# Fitting a minibinder to a Mesonia PH domain-containing protein

How can one small protein cover oily side chains while satisfying the charges between them? The largely helical site on this target, a PH domain-containing protein from Mesonia, mixes aromatic and aliphatic residues with lysine, arginine and glutamate. The binder, 64 residues long, meets it with two helices joined by a loop. All structures and effects on binding here come from a computer model, not from measurement.

Target sequence: MNDKSQAIFLHDDEHNISHKRNTNELEHWVSHLIFIQKEINYLHKLCKAYKGKEYYFLTIELDRKNIQNQQLISTLDKYSKSRDLLNECDDMECDRLFIHHHEIYRSKYFRFISEYREIKENLFNLIT

Starting binder: MTIEERLEVVEEILRDLRKPYENFDGSPYFQDDFRLSAKYLIKLIAKLKKENERERRRRGRRRR

The two are predicted to dock like this:
């Protein structure tokens, strides 16, 4: 009993829960970014239905976001593959490293989504 | 571009964006972004239909 208590990493169950949640979350992020890629193409088409300098600038912003979206998908794919190394994590520092890296990617994902949504709302406010 | 042509474009976009949403068990953020876009596209359709109706009434009055 004492050896089991001293050998148990304090975050073993919490780390496992986090890794499962992070796996699901990552899959959902990639699916969402793939949808956004299609949506950007359609919003670009919508901008072409209108004329004016503001619509032209929005097409430029959409093109930049499309590139950032592709780069983020590629980055998250590489991160997803690197998570196979979790099978080799047997200490607290290894678990913390993966959890920390996931938080960095979460920040990048939400920043991209927030910036994209702002462009989308600017477009719809301009049209409507 | 005419009001009717714009309406056709907006309706096509809504139809085509709905397809991936209906076939996908995605994240809440994916669903929220589609719902946001659909909300605006539906509002835009209503606006374009009103503008088209007003245009038809104006043309009818000038012919009389």
């Amino acid at each position: 009993m004492n050896d089991k208590s001293q050998a148990i990493f304090l975050h073993d169950d919490e780390h496992n829960i986090s890794h499962k949640r992070n796996t699901n979350e990552l899959e959902h992020w990639v699916s969402h970014l793939i949808f956004i890629q299609k949506e950007i193409n359609y919003l670009h088409k919508l901008c072409k239905a209108y004329k004016g300098k503001e619509y032209y600038f929005l097409t430029i912003e959409l093109d930049r976001k499309n590139i950032q979206n592709q780069q983020l998908i590629s980055t998250l794919d590489k991160y997803s593959k690197s998570r196979d190394l979790l099978n080799e994590c047997d200490d607290m520092e290894c678990d913390r490293l993966f959890i920390h890296h996931h938080e960095i990617y979460r920040s990048k994902y939400f920043r991209f989504i927030s910036e994209y949504r702002e462009i989308k709302e600017n477009l719809f406010n301009l049209i409507t | 571009m005419t009001i009717e042509e714009r309406l056709e474009v907006v309706e096509e976009i809504l139809r085509d964006l709905r397809k991936p949403y209906e076939n996908f068990d995605g994240s809440p953020y994916f669903q929220d972004d589609f719902r946001l876009s659909a909300k605006y596209l539906i509002k835009l359709i209503a606006k374009l239909k009103k503008e088209n109706e007003r245009e038809r009434r104006r043309r009818g009055r000038r012919r009389r």

Each candidate edits the running best and is compared with it. Residues belong to the binder unless marked as the target's.

## The two binding helices

What does I13L do in the middle of helix 1? The candidate ranks higher and becomes the running best. Isoleucine lies against target Y42 and L46, whereas leucine touches target E39 and Y42. R6 now packs on target L46 and A49, although its hydrogen bond to the latter disappears, as does E12's salt bridge to target K45. Moving the side chain's branch outward may let the helix settle better.

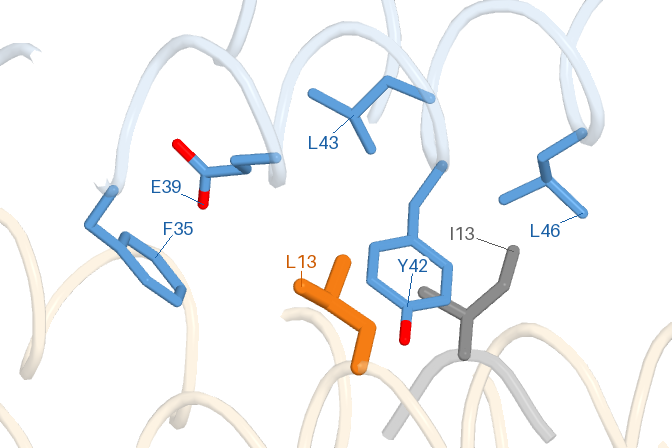
I13L near target E39, Y42 and L46, with the old side chain gray, the new one orange and target residues blue. The close-ups each come from a single predicted structure, whose polar contacts are dashed; the discussion ignores those that don't recur across predictions.

And L44V, on helix 2? The ranking holds about level, so leucine stays. Valine keeps the contact with target I127 but no longer reaches target T128, which suggests that a smaller nonpolar group suffices.

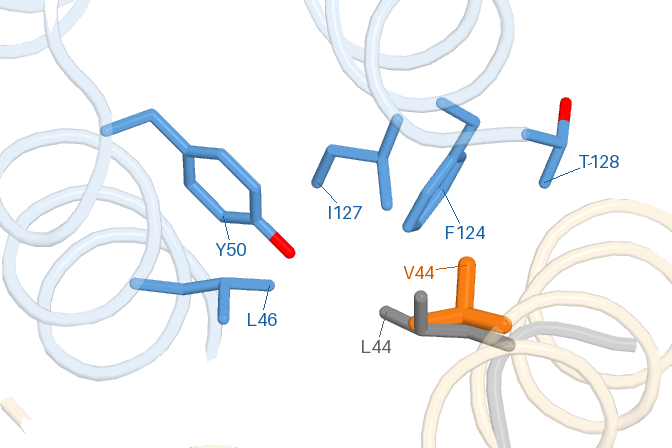
L44V near target I127 and T128.

How does E12N+S37A fare? It ranks lower and is dropped. N12 still rests on target Y42 but lacks glutamate's hydrogen bond to it. Alanine has no hydroxyl to replace S37's bonds to target E39 and K120, and only grazes them. Either loss could be responsible.

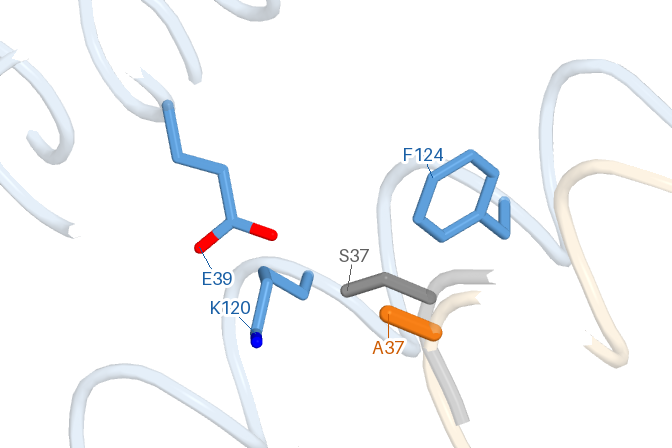
S37A near target E39, K120 and F124.

What follows from V9A+V10A in helix 1? By the model, binding becomes less likely, and both valines stay. V9 only brushes target Y42 and K45, and alanine brushes just the tyrosine. V10 packs against target L46, which A10 does not steadily reach. Thinner nonpolar cover is a plausible cause.

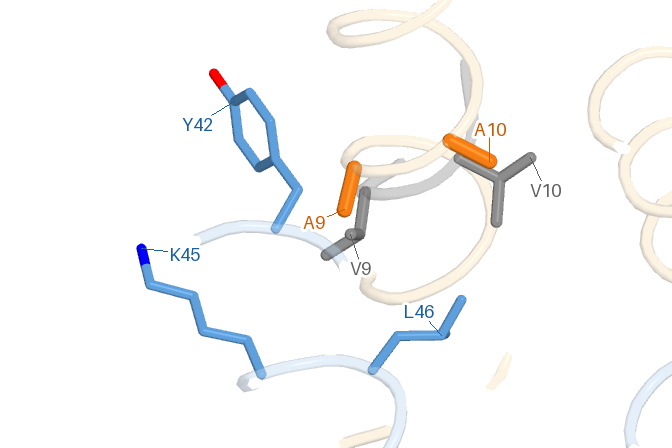
V9A+V10A near target Y42, K45 and L46.

## The loop and the helix faces

What happens with Y29G+F30I, at the start of helix 2? This pair ranks higher and is carried forward. Glycine gives up tyrosine's contact with target F110, while I30 keeps phenylalanine's contact with target H32 and adds target H28. S27 gains a hydrogen bond to target H28, and Y40 loses one to target N125. Less bulk may seat this corner better, though neither edit can be credited alone.

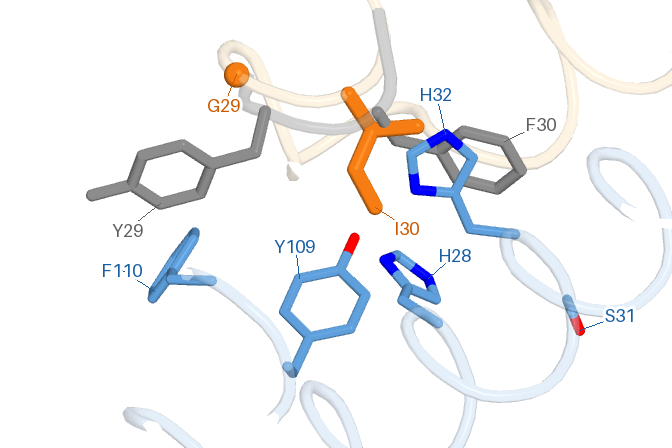
Y29G+F30I near target H28, H32 and F110.

Where does S27G+K47H land? Far lower in the ranking, so it is set aside. In the loop, glycine loses serine's packing and hydrogen bond with target H28, and F24 leaves target H32. On helix 2, K47 bonds to the backbone of target I127 and T128, but histidine reaches only the first. Weakening two distant spots together may explain the drop.

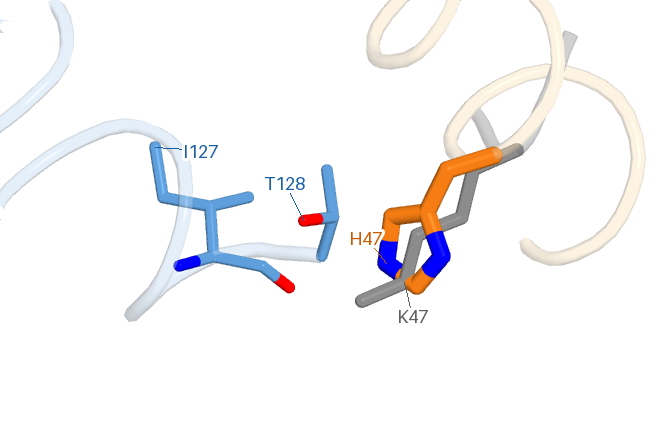
K47H near target I127 and T128.

What about L17A+F34Y, one edit on each helix? The model finds it much less likely to bind, and it is not kept. Both positions still touch target F35, and Y34 adds a hydrogen bond to the backbone of target H32. But the binder shifts, taking M1 off target K45 and A49, and R6 off target L46. The new bond may come at the expense of the overall fit.

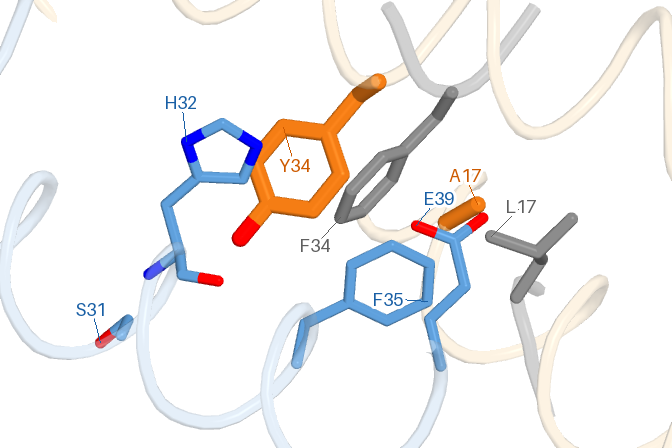
L17A+F34Y near target H32 and F35.

How does F24D+L36Y compare? It ranks higher, giving a new running best. In the loop, D24 abandons phenylalanine's contacts with target H28, S31 and H32. On helix 2, leucine only skims target R117 and E121, while Y36 lies against target K120 and F124; a broad ring suits both a lysine's carbon chain and another ring. G29 also gains a backbone hydrogen bond to target H32, although S27's bond to target H28 and D16's salt bridge to target K38 vanish. The new packing may outweigh these losses, but the edits are not tested separately.

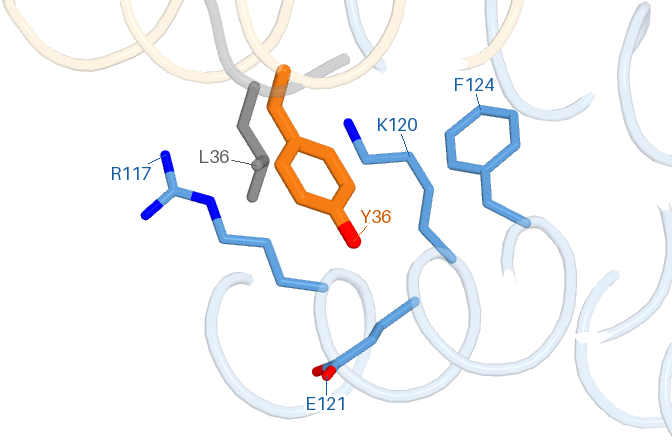
L36Y near target R117, K120 and F124.

## Along helix 2

What does L44D do? The candidate ranks far lower and is discarded. Leucine rests on target I127, but with aspartate the model cannot place the binder reliably. Since valine is tolerated here, the likely trouble is a charge against a nonpolar neighbor.

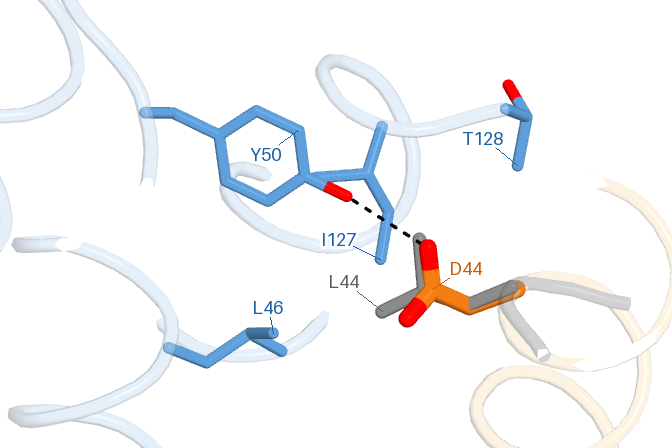
L44D near target L46, I127 and T128.

Does R35E+R59G matter? Predicted binding is about the same, and the running best stands. Neither position touches the target consistently before or after, which probably explains why even a charge reversal passes unnoticed.

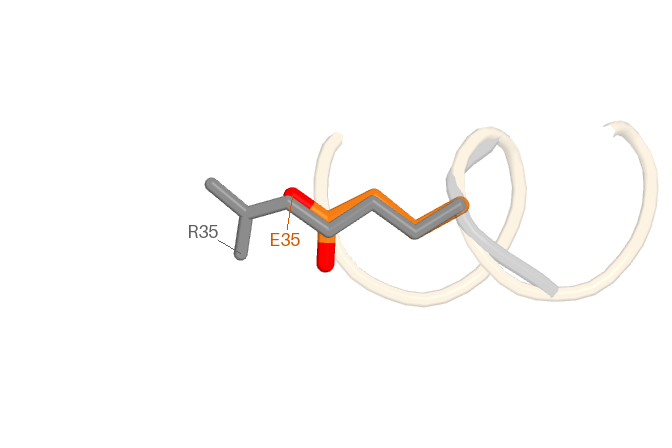
R35E, with no target residue close enough to be drawn.

What comes of the adjacent edits D32E+D33Y? Binding becomes far less likely by the model, so both aspartates stay. D32 hardly meets target R117, but D33 forms salt bridges with target R117 and K120 and a hydrogen bond with target H32. The candidate has no dependable placement. Replacing that well-connected charge with a bulky neutral ring is the likelier cause, though D32E may contribute.

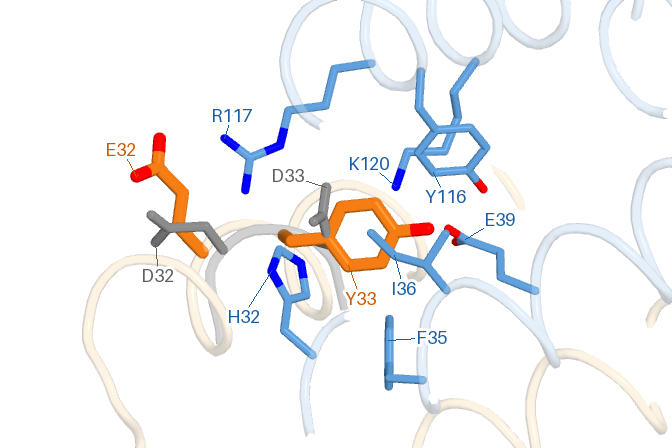
D32E+D33Y laid onto the earlier design's pose, near target H32, R117 and K120.

## The aromatic patch and the edges of the site

How is M1F+F34R received? It ranks much lower and is not adopted. At the binder's tip, phenylalanine keeps methionine's contact with target A49 but loses target K45. R34 still touches target F35, while P20 slips off it. A charged, flexible chain may partner that ring less well than phenylalanine does, but the two effects cannot be separated.

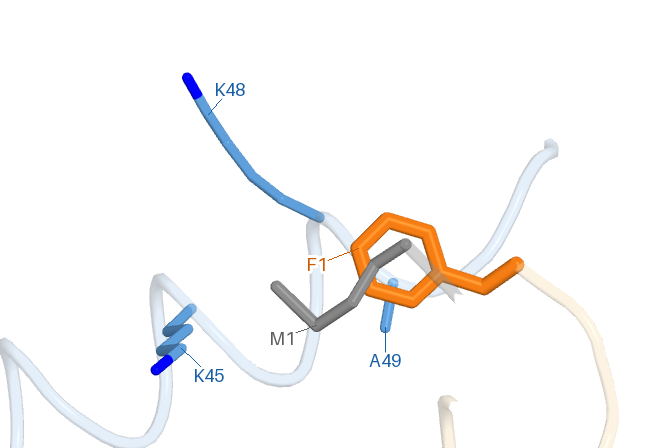
M1F near target K45 and A49.

What is the effect of V10F+L13Y on helix 1? The ranking falls steeply, and the running best is retained. F10 touches target L46, as valine does. Y13 keeps leucine's partners, hydrogen-bonds to target E39 and extends to target L43, L46 and F124. Meanwhile M1, R6 and L17 each lose a contact. The rings may crowd the helix, so added contacts need not mean a better fit.

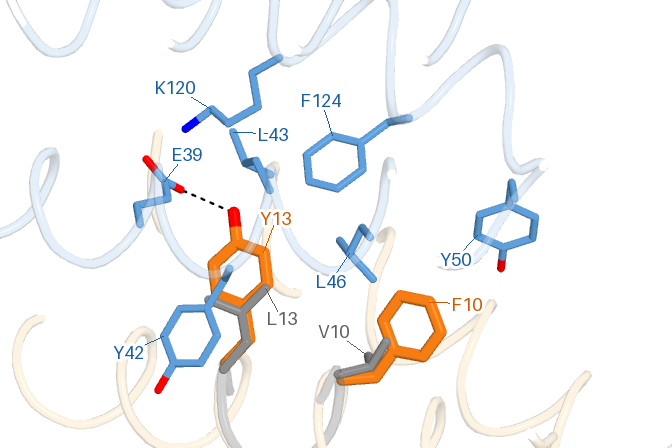
V10F+L13Y near target E39, Y42, L46 and F124.

What does M1W+I30Y bring? A far lower rank, so neither edit is kept. Tryptophan preserves methionine's contacts with target K45 and A49. I30 nestles against target S31, H32 and F35, whereas tyrosine touches only the last. P20 also leaves target F35, and K47 loses its bond to target T128. A ring may fit position 30 poorly, although tryptophan could share the blame.

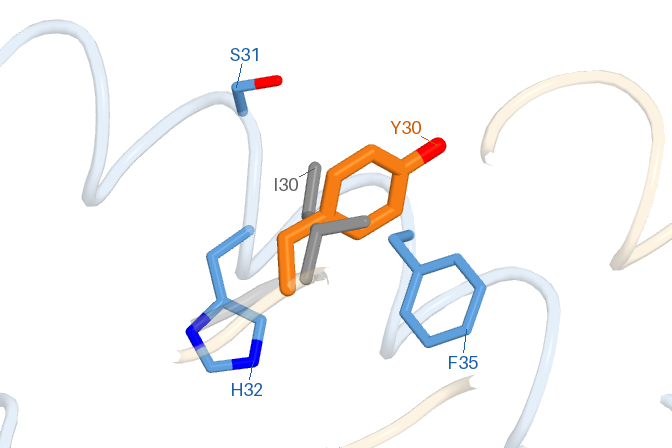
I30Y near target S31, H32 and F35.

How does V9A+L17V turn out? It is much less likely to bind, by the model, and is dropped. The binder adopts a different pose, with A9 on target Y42 instead of valine's partner, target K45. V17 keeps target F35 but loses leucine's contact with target E39. Both positions have been shortened in earlier pairs that rank lower, which hints that length matters without isolating either.

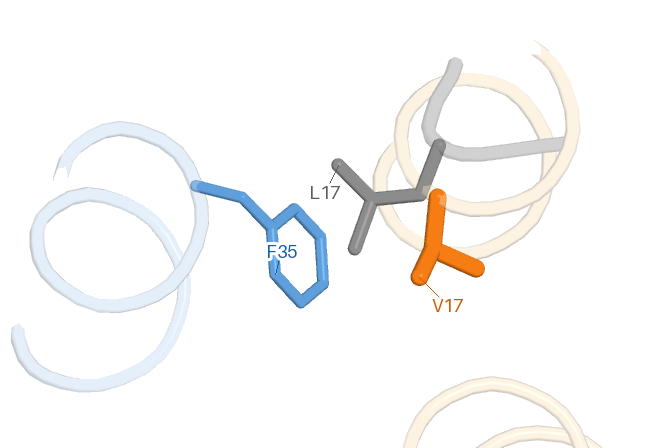
L17V near target F35, with the old binder laid onto the new pose.

And K47L, on helix 2? The ranking barely moves, so lysine stays. Leucine trades the hydrogen bonds to the backbone of target I127 and T128 for packing on the threonine. Those bonds therefore seem replaceable, and losing one may not explain the fall with S27G+K47H.

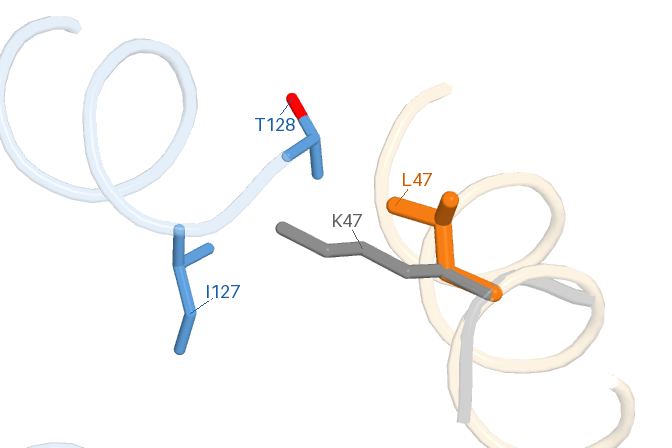
K47L near target I127 and T128.

## The whole interface

The best design carries I13L+F24D+Y29G+F30I+L36Y. It ranks far higher than the start, and the model is confident of its interface.

Final binder: MTIEERLEVVEELLRDLRKPYENDDGSPGIQDDFRYSAKYLIKLIAKLKKENERERRRRGRRRR

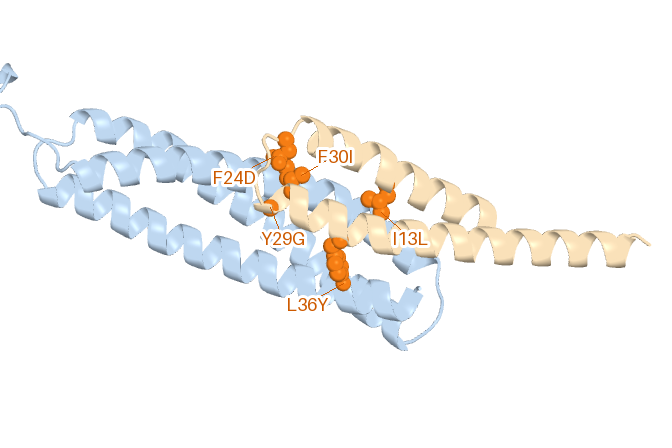
The final complex, with the target pale blue, the binder pale orange and side chains that differ from the start as orange spheres.

On helix 1, the predictions favor medium nonpolar side chains: leucine at 13 against target E39 and Y42, valines at 9 and 10 against target K45 and L46, and leucine at 17 against target F35. E12 and D16 add hydrogen bonds to target Y42.

On helix 2, they favor compact G29 and I30 near target H32, phenylalanine at 34 against target F35, and Y36 joining Y40 and L41 around target F124. Position 44 suits leucine or valine, and 47 accepts lysine or leucine. The central polar contacts come from a carboxylate at 33, facing target R117 and K120, and a hydroxyl at 37, between target E39 and K120.

The clearest thing to avoid is aspartate at 44. With the caution that paired edits require, the predictions also argue against removing the charge at 33, shortening helix 1's nonpolar face, replacing F34, or placing large rings at 1, 10, 13 or 30.